Biochemist: The target is a BACK domain-containing protein from Triticum: MELLRFMYCGKLRTAEPAILLDILMVADKFEVPSCMRDCSQLLTSLPMTTESALLYLDHPCSILIPATVHHLIVAAKDFLAKKYSDVHKFQDELMNMSLAGIEAIFSSTDLHVVNEDCLYRLLLKWARARYPELEERRKILSSHLIPLLRFSHK

The starting minibinder is: GSELLEFAKKLLIMIKEDGDLKEAAEELIEIAKKYLDPEFAKTVEKILEELLESADDDDDEDKEELIEIMIKMLFFILLIYEEELEEEERKRRQ

Co-folded model of the target and the binder:
């Protein structure tokens, strides 16, 4: 309720993607199409960064209102795939990347690796850093990382 | 280590003798079960069944792509297994 009142009073001047996504979610829940359109236009106008791209991929809106944010998710995946196409250059940043970010980067055909062995070791190193418990790590490896192996890399 | 070489030799023999790629896929599923667990094997099975259904039996490029994916999966499975053995060994030293 408070977020809807904020939106109607013209408070959509914020440049923070997280706040705009929260407003977009509330506007969807209360069926306010004009606010949803304004939020979407503002989000589209913001420059894409690693932080905003991961936010778009990891925010609940990607699951709950996927059609509304589809263009942001596609743009976020494309941005990450292009920025991190040389995974050896960005290895330290990749260790802190969310699962959705890793999936976007490693499913890209633009990915550049020295050899496949380095790719697999990097994925496993990432999985151990993010999921130190063996049982959860095996679930991530089987359900999310094994499927990435069907994509070609340069 | 030596398990990767033995499976790779089997794949090469199956390919050279125009062997059944479905048979190779079944062996890879059993390797995933042997070295890791049934959940990995189910994922491997699902992916390979989808690829086998979409592949043209007479298309050499489809066969080569499937073989490449199977080799990638084998290598990753064995790498996971080897690193888990090293992790267990480190725990025993503590």
């Amino acid at each position: 309720m408070e977020l809807l009142r904020f939106m109607y009073c013209g408070k959509l001047r914020t440049a923070e993607p997280a706040i705009l996504l929260d407003i977009l979610m509330v506007a969807d829940k209360f069926e306010v199409p004009s606010c949803m359109r304004d939020c979407s236009q503002l989000l589209t106008s913001l420059p894409m960064t690693t932080e905003s791209a991961l936010l778009y991929l990891d925010h609940p809106c990607s699951i709950l209102i996927p059609a509304t944010v589809h263009h942001l998710i596609v743009a976020a995946k494309d941005f990450l795939a292009k920025k991190y196409s040389d995974v050896h250059k960005f290895q330290d940043e990749l260790m802190n990347m969310s699962l959705a970010g890793i999936e976007a980067i490693f499913s890209s055909t633009d990915l550049h690796v020295v050899n496949e062995d380095c790719l697999y070791r990097l994925l496993l190193k990432w999985a151990r850093a993010r999921y130190p418990e063996l049982e959860e790590r095996r679930k991530i490896l089987s359900s999310h990382l094994i499927p990435l192996l069907r994509f070609s890399h340069k | 280590g030596s398990e990767l070489l033995e499976f790779a030799k089997k794949l090469l023999i199956m390919i050279k003798e125009d062997g059944d790629l479905k048979e190779a896929a079944e062996e890879l599923i059993e390797i995933a079960k042997k070295y890791l667990d049934p959940e990995f094997a189910k994922t491997v099975e699902k992916i390979l069944e989808e690829l086998l259904e979409s592949a043209d039996d007479d298309d050499d490029e489809d066969k080569e792509e499937l073989i490449e994916i199977m080799i990638k999966m084998l290598f990753f499975i064995l790498l996971i297994y080897e690193e888990e053995l090293e992790e267990e060994e480190r725990k025993r030293r503590q």

Structural biologist: All the structures and binding changes here come from a model's predictions for each variant, not from measurements.

Biochemist: The first candidate is Ile69Lys. The binder's Ile69, in helix 4, rests against the target's Arg150. Is it worth synthesizing for tighter binding?

Structural biologist: No, it is predicted to bind far worse, and the model cannot place it reliably. A positive charge beside that arginine may be unwelcome. The starting design remains the current lead.

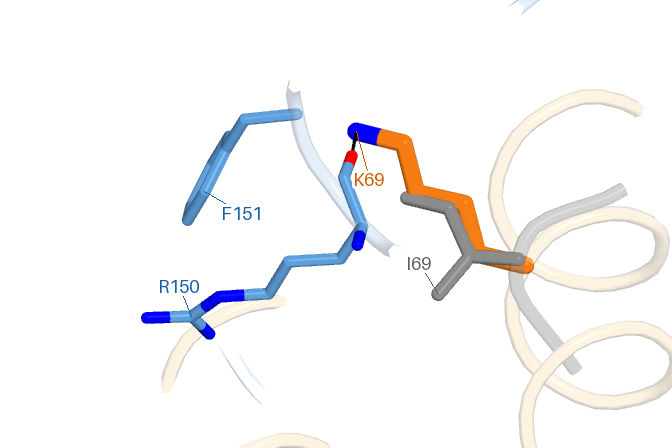
Ile69Lys near the target's Arg150 and Phe151, with the old side chain gray, the new one orange and target residues blue. Only one of the repeated predictions is pictured each time, with dashes for its possible hydrogen bonds; only those that persist from model to model count as bonds in the text.

Biochemist: Also in helix 4, Phe75 lies against the target's Asp117 and Tyr120. Is complex formation favoured or disfavoured by Phe75Arg?

Structural biologist: Strongly favoured in the prediction, so this becomes the current lead. Arginine keeps the Tyr120 contact and forms a salt bridge with Asp117. It probably suits this acidic patch because it combines a long packing surface with a complementary charge.

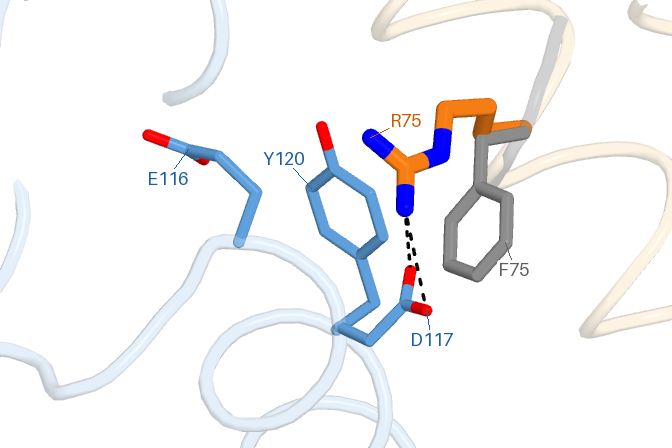
Phe75Arg with the target's Glu116, Asp117 and Tyr120.

Biochemist: Suppose someone swaps Ile69Lys into this new lead, where the isoleucine still touches the target's Arg150. An upgrade?

Structural biologist: No, a large predicted downgrade. Lysine leans on Arg150 and hydrogen-bonds to its backbone, while the binder's Phe76 trades the target's Leu141 for Leu124. The hydrogen bond apparently cannot offset bringing like charges together.

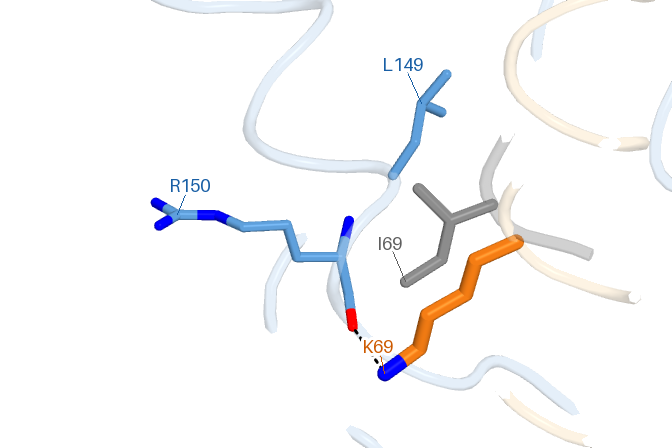
Ile69Lys with the target's Leu149 and Arg150.

Biochemist: Tyr35, in the binder's helix 2, only grazes the target's Arg138. What does Tyr35Arg do to binding?

Structural biologist: It greatly weakens predicted binding. The new arginine finds no lasting partner. The binder's Thr43 gains contact with the target's Ile146, and Phe76 shifts from the target's Leu123 and Leu141 to Leu124. Repulsion from Arg138 is possible, but the contacts don't settle the cause.

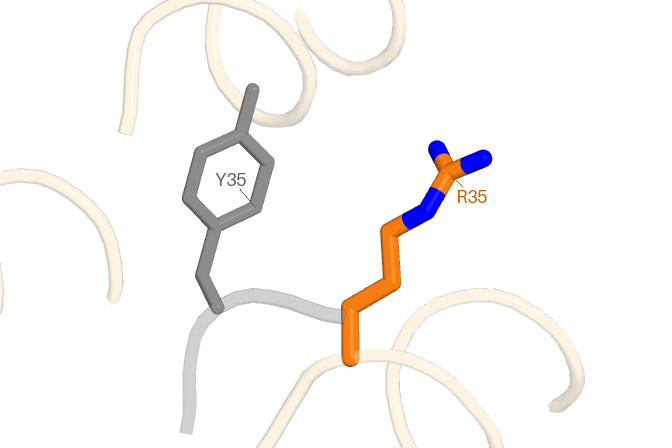
Tyr35Arg, with the old binder laid onto the new pose and no target residue close enough to draw.

Biochemist: Glu83, in helix 4, touches the target's Leu124 and forms a salt bridge with its Arg128. How does Glu83Asp affect affinity?

Structural biologist: There is no discernible predicted effect, so the lead keeps glutamate. Aspartate preserves both interactions, although the binder's Ile80 loses touch with Leu124. The shorter acid seems to reach well enough.

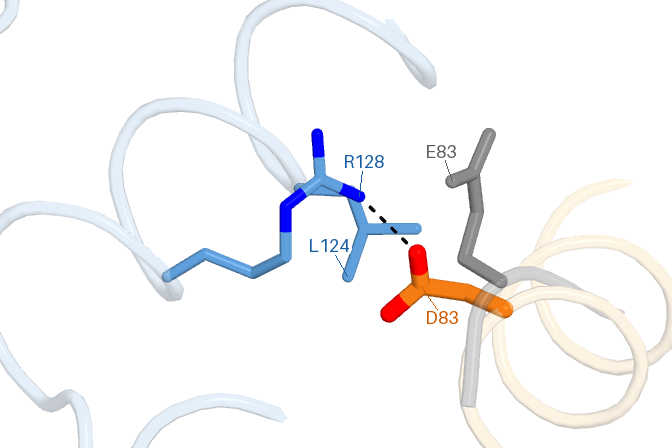
Glu83Asp with the target's Leu124 and Arg128.

Biochemist: The binder's Ile80 nestles against the target's Leu124 and Leu141. Is Ile80Leu worth making?

Structural biologist: No, binding is expected to be much worse, and no trustworthy pose emerges. Leucine is similarly sized and hydrophobic but branches differently, so this spot may depend on exact shape.

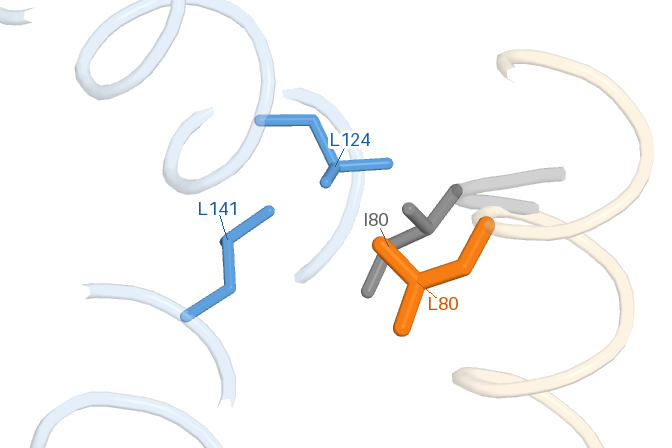
Ile80Leu with the target's Leu124 and Leu141.

Biochemist: Further along helix 4, Glu87 makes a salt bridge with the target's Arg137. Does Glu87Val favour or disfavour the complex?

Structural biologist: It heavily disfavours the modelled complex. Valine makes no stable contact, though the binder's Phe76 picks up the target's Leu124. Losing the negative charge among the target's arginines is the likely cost.

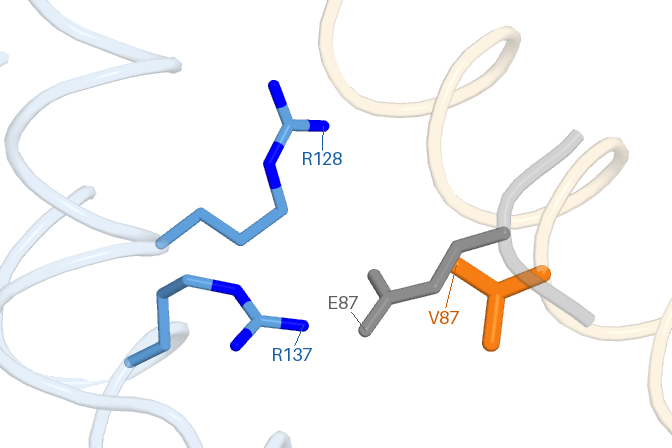
Glu87Val with the target's Arg128 and Arg137.

Biochemist: Would replacing that same Arg137 partner through Glu87Trp be an upgrade?

Structural biologist: No, a steep predicted downgrade. Tryptophan merely brushes the target's Arg128. The binder's Phe76 exchanges the target's Leu123 for Leu124, and Ile80 loses the target's Leu141. Bulk appears to be no substitute for charge.

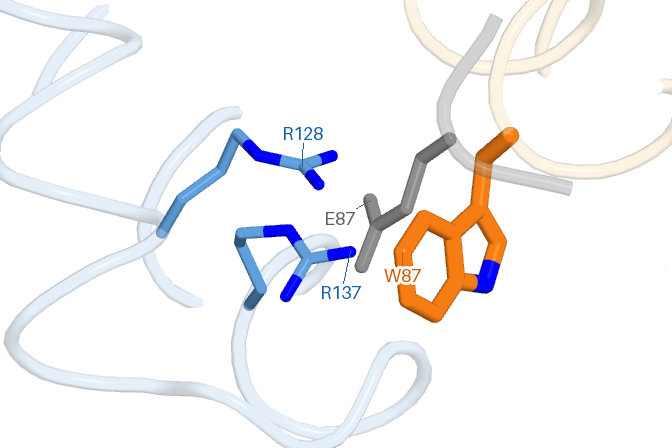
Glu87Trp with the target's Arg128 and Arg137.

Biochemist: In the binder's helix 3, Thr43 sits against the target's Ser142. What does Thr43Gly do?

Structural biologist: It strengthens predicted binding, and joins Phe75Arg in the current lead. Glycine hardly reaches Ser142, and the binder's Ile47 loses contact with the target's Ile146. Those changes don't explain the gain, though removing the side chain might ease crowding.

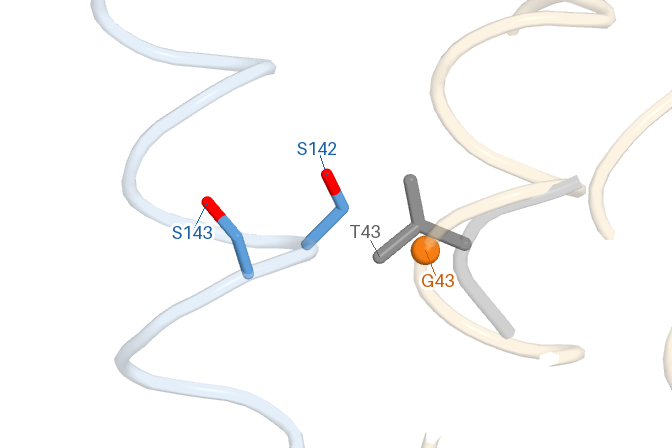
Thr43Gly with the target's Ser142 and Ser143.

Biochemist: Nearby in helix 3, Glu39 just skims the target's Ser142. How would you evaluate Glu39Val for affinity?

Structural biologist: Predicted affinity drops sharply, and the model finds no convincing arrangement. So faint a contact cannot account for that. Valine's poorer fit to helices, or the loss of an acid near a basic surface, could contribute.

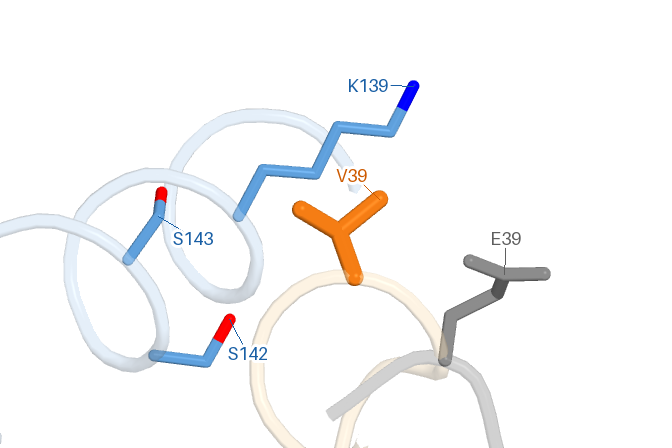
Glu39Val laid onto the earlier design's pose, with the target's Lys139, Ser142 and Ser143.

Biochemist: Back to the binder's Glu87, paired with the target's Arg137. Is Glu87Asp worth synthesizing?

Structural biologist: Probably not; predicted binding looks unchanged, and glutamate stays. Aspartate bridges to the target's Arg128 instead. Set beside valine and tryptophan, this suggests that the negative charge matters more than which arginine it meets.

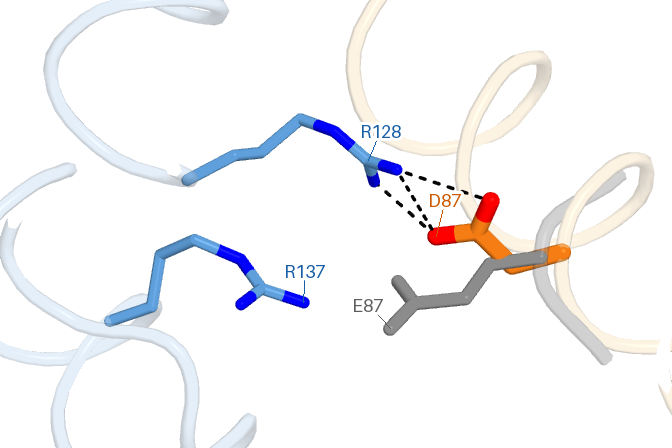
Glu87Asp with the target's Arg128 and Arg137.

Biochemist: Ile80 still contacts the target's Leu124 and Leu141. Is complex formation helped or hindered by Ile80Asp?

Structural biologist: Badly hindered, the model predicts, with no dependable pose. Burying a charge between leucines is usually costly. Since leucine also fares poorly here, the position seems to need isoleucine's shape as well as its hydrophobicity.

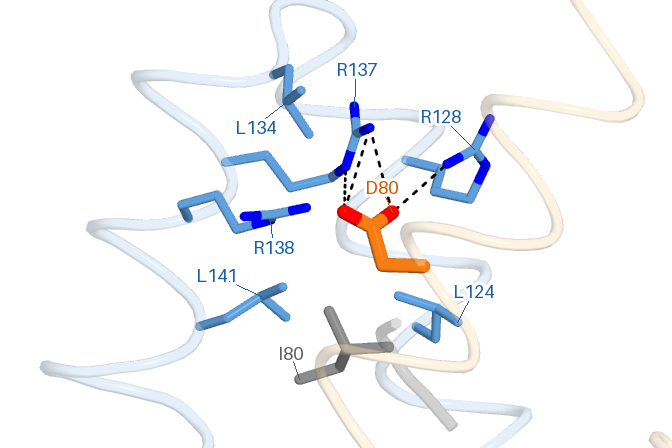
Ile80Asp with the target's Leu124, Arg128, Leu134, Arg137, Arg138 and Leu141.

Biochemist: With Arg75 and Gly43 both in the binder, Ile69 still meets the target's Arg150. Would Ile69Lys be an upgrade now?

Structural biologist: No, again a large predicted downgrade, without a credible pose. The same result in each background suggests a local problem, plausibly charge repulsion or the loss of isoleucine's packing.

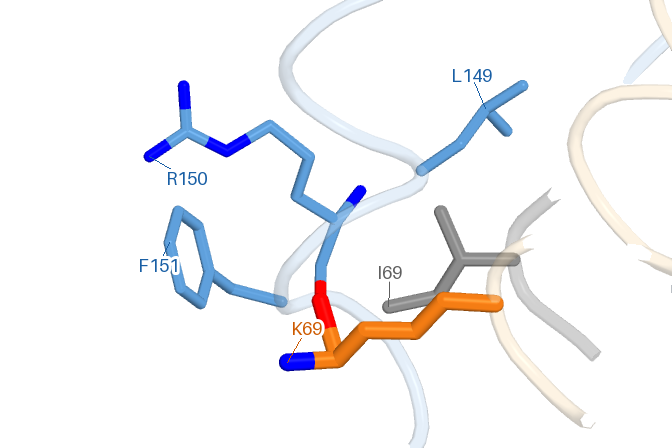
Ile69Lys with the target's Leu149, Arg150 and Phe151.

Biochemist: Ile47, in helix 3, lies against the target's Pro147 and Arg150. What does Ile47Tyr do to binding?

Structural biologist: Nothing notable; predicted binding holds steady, and the lead keeps isoleucine. Tyrosine contacts the target's Ile146 and Pro147 and hydrogen-bonds to the proline's backbone. The binder's Asp37 gains packing with the target's Arg138, and Lys72 swaps packing on the target's Tyr120 for a hydrogen bond to its Ser152 backbone. However, the binder's Glu50 and Leu51 both let go of Arg150, so gains and losses may cancel.

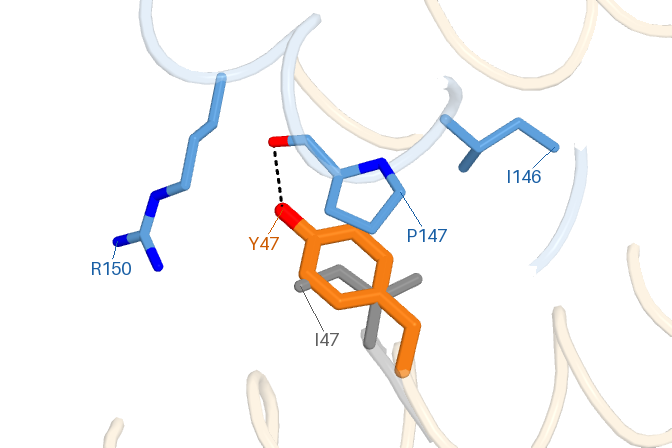
Ile47Tyr with the target's Ile146, Pro147 and Arg150.

Biochemist: The binder's Phe76 fits among the target's Tyr120, Leu141, Leu145, Ile146 and Leu149. What is the effect of Phe76Met on affinity?

Structural biologist: Computed affinity falls steeply, and the binder's placement becomes uncertain. Flexible methionine probably cannot fill this hydrophobic pocket as a broad, rigid ring does.

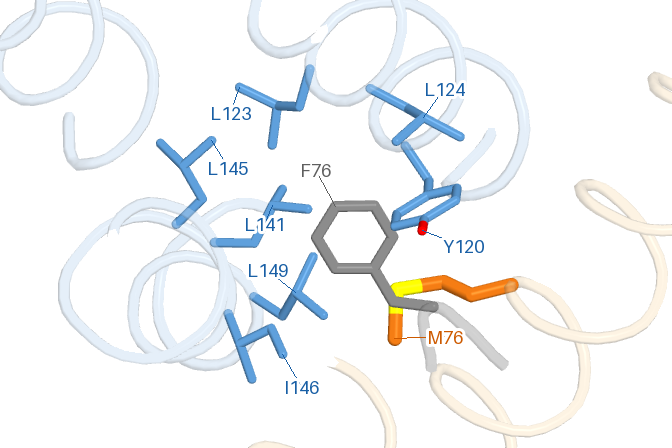
Phe76Met with the target's Tyr120, Leu123, Leu124, Leu141, Leu145, Ile146 and Leu149.

Biochemist: Which design is best overall?

Structural biologist: The one carrying Phe75Arg and Thr43Gly. It is predicted to bind far better than the start, with a confidently modelled interface: GSELLEFAKKLLIMIKEDGDLKEAAEELIEIAKKYLDPEFAKGVEKILEELLESADDDDDEDKEELIEIMIKMLRFILLIYEEELEEEERKRRQ

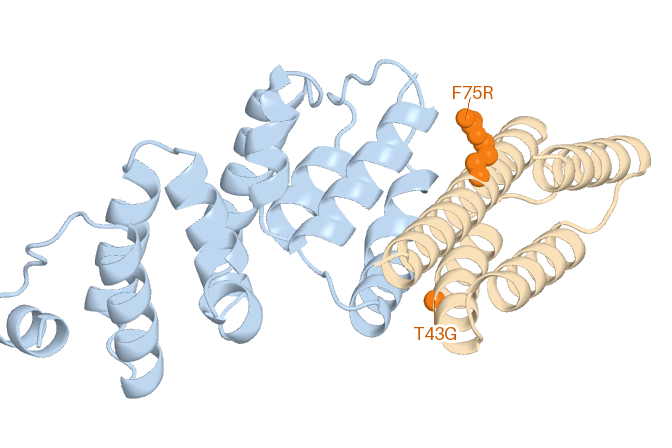
The final complex, with the target pale blue, the binder pale orange and the mutated positions as orange spheres.

Biochemist: So what does this target want from a binder?

Structural biologist: The predictions favor a closely fitted hydrophobic centre ringed by complementary charges. The binder's Phe76 and Ile80 appear to anchor that centre, supported by the untested Phe40 and Leu79, against the target's Tyr120, Leu124, Leu141, Ile146 and Leu149.

At the acidic edge, they favor arginine at binder position 75, which pairs with the target's Asp117 at first and Glu116 in the final model. Facing the target's Arg128 and Arg137, either acid serves at binder positions 83 and 87, while the binder's Asp37 and Glu84 meet the target's Arg138, and Glu50 its Arg150. Binder position 43 does better with glycine than threonine, 47 accepts isoleucine or tyrosine, and 69 prefers isoleucine to lysine.

The predictions argue against adding positive charge near the target's arginines, removing the acid at 87, or reshaping 76 and 80, even conservatively. They also favor keeping the binder's Tyr35 and Glu39, which show that a residue scarcely touching the target can still matter.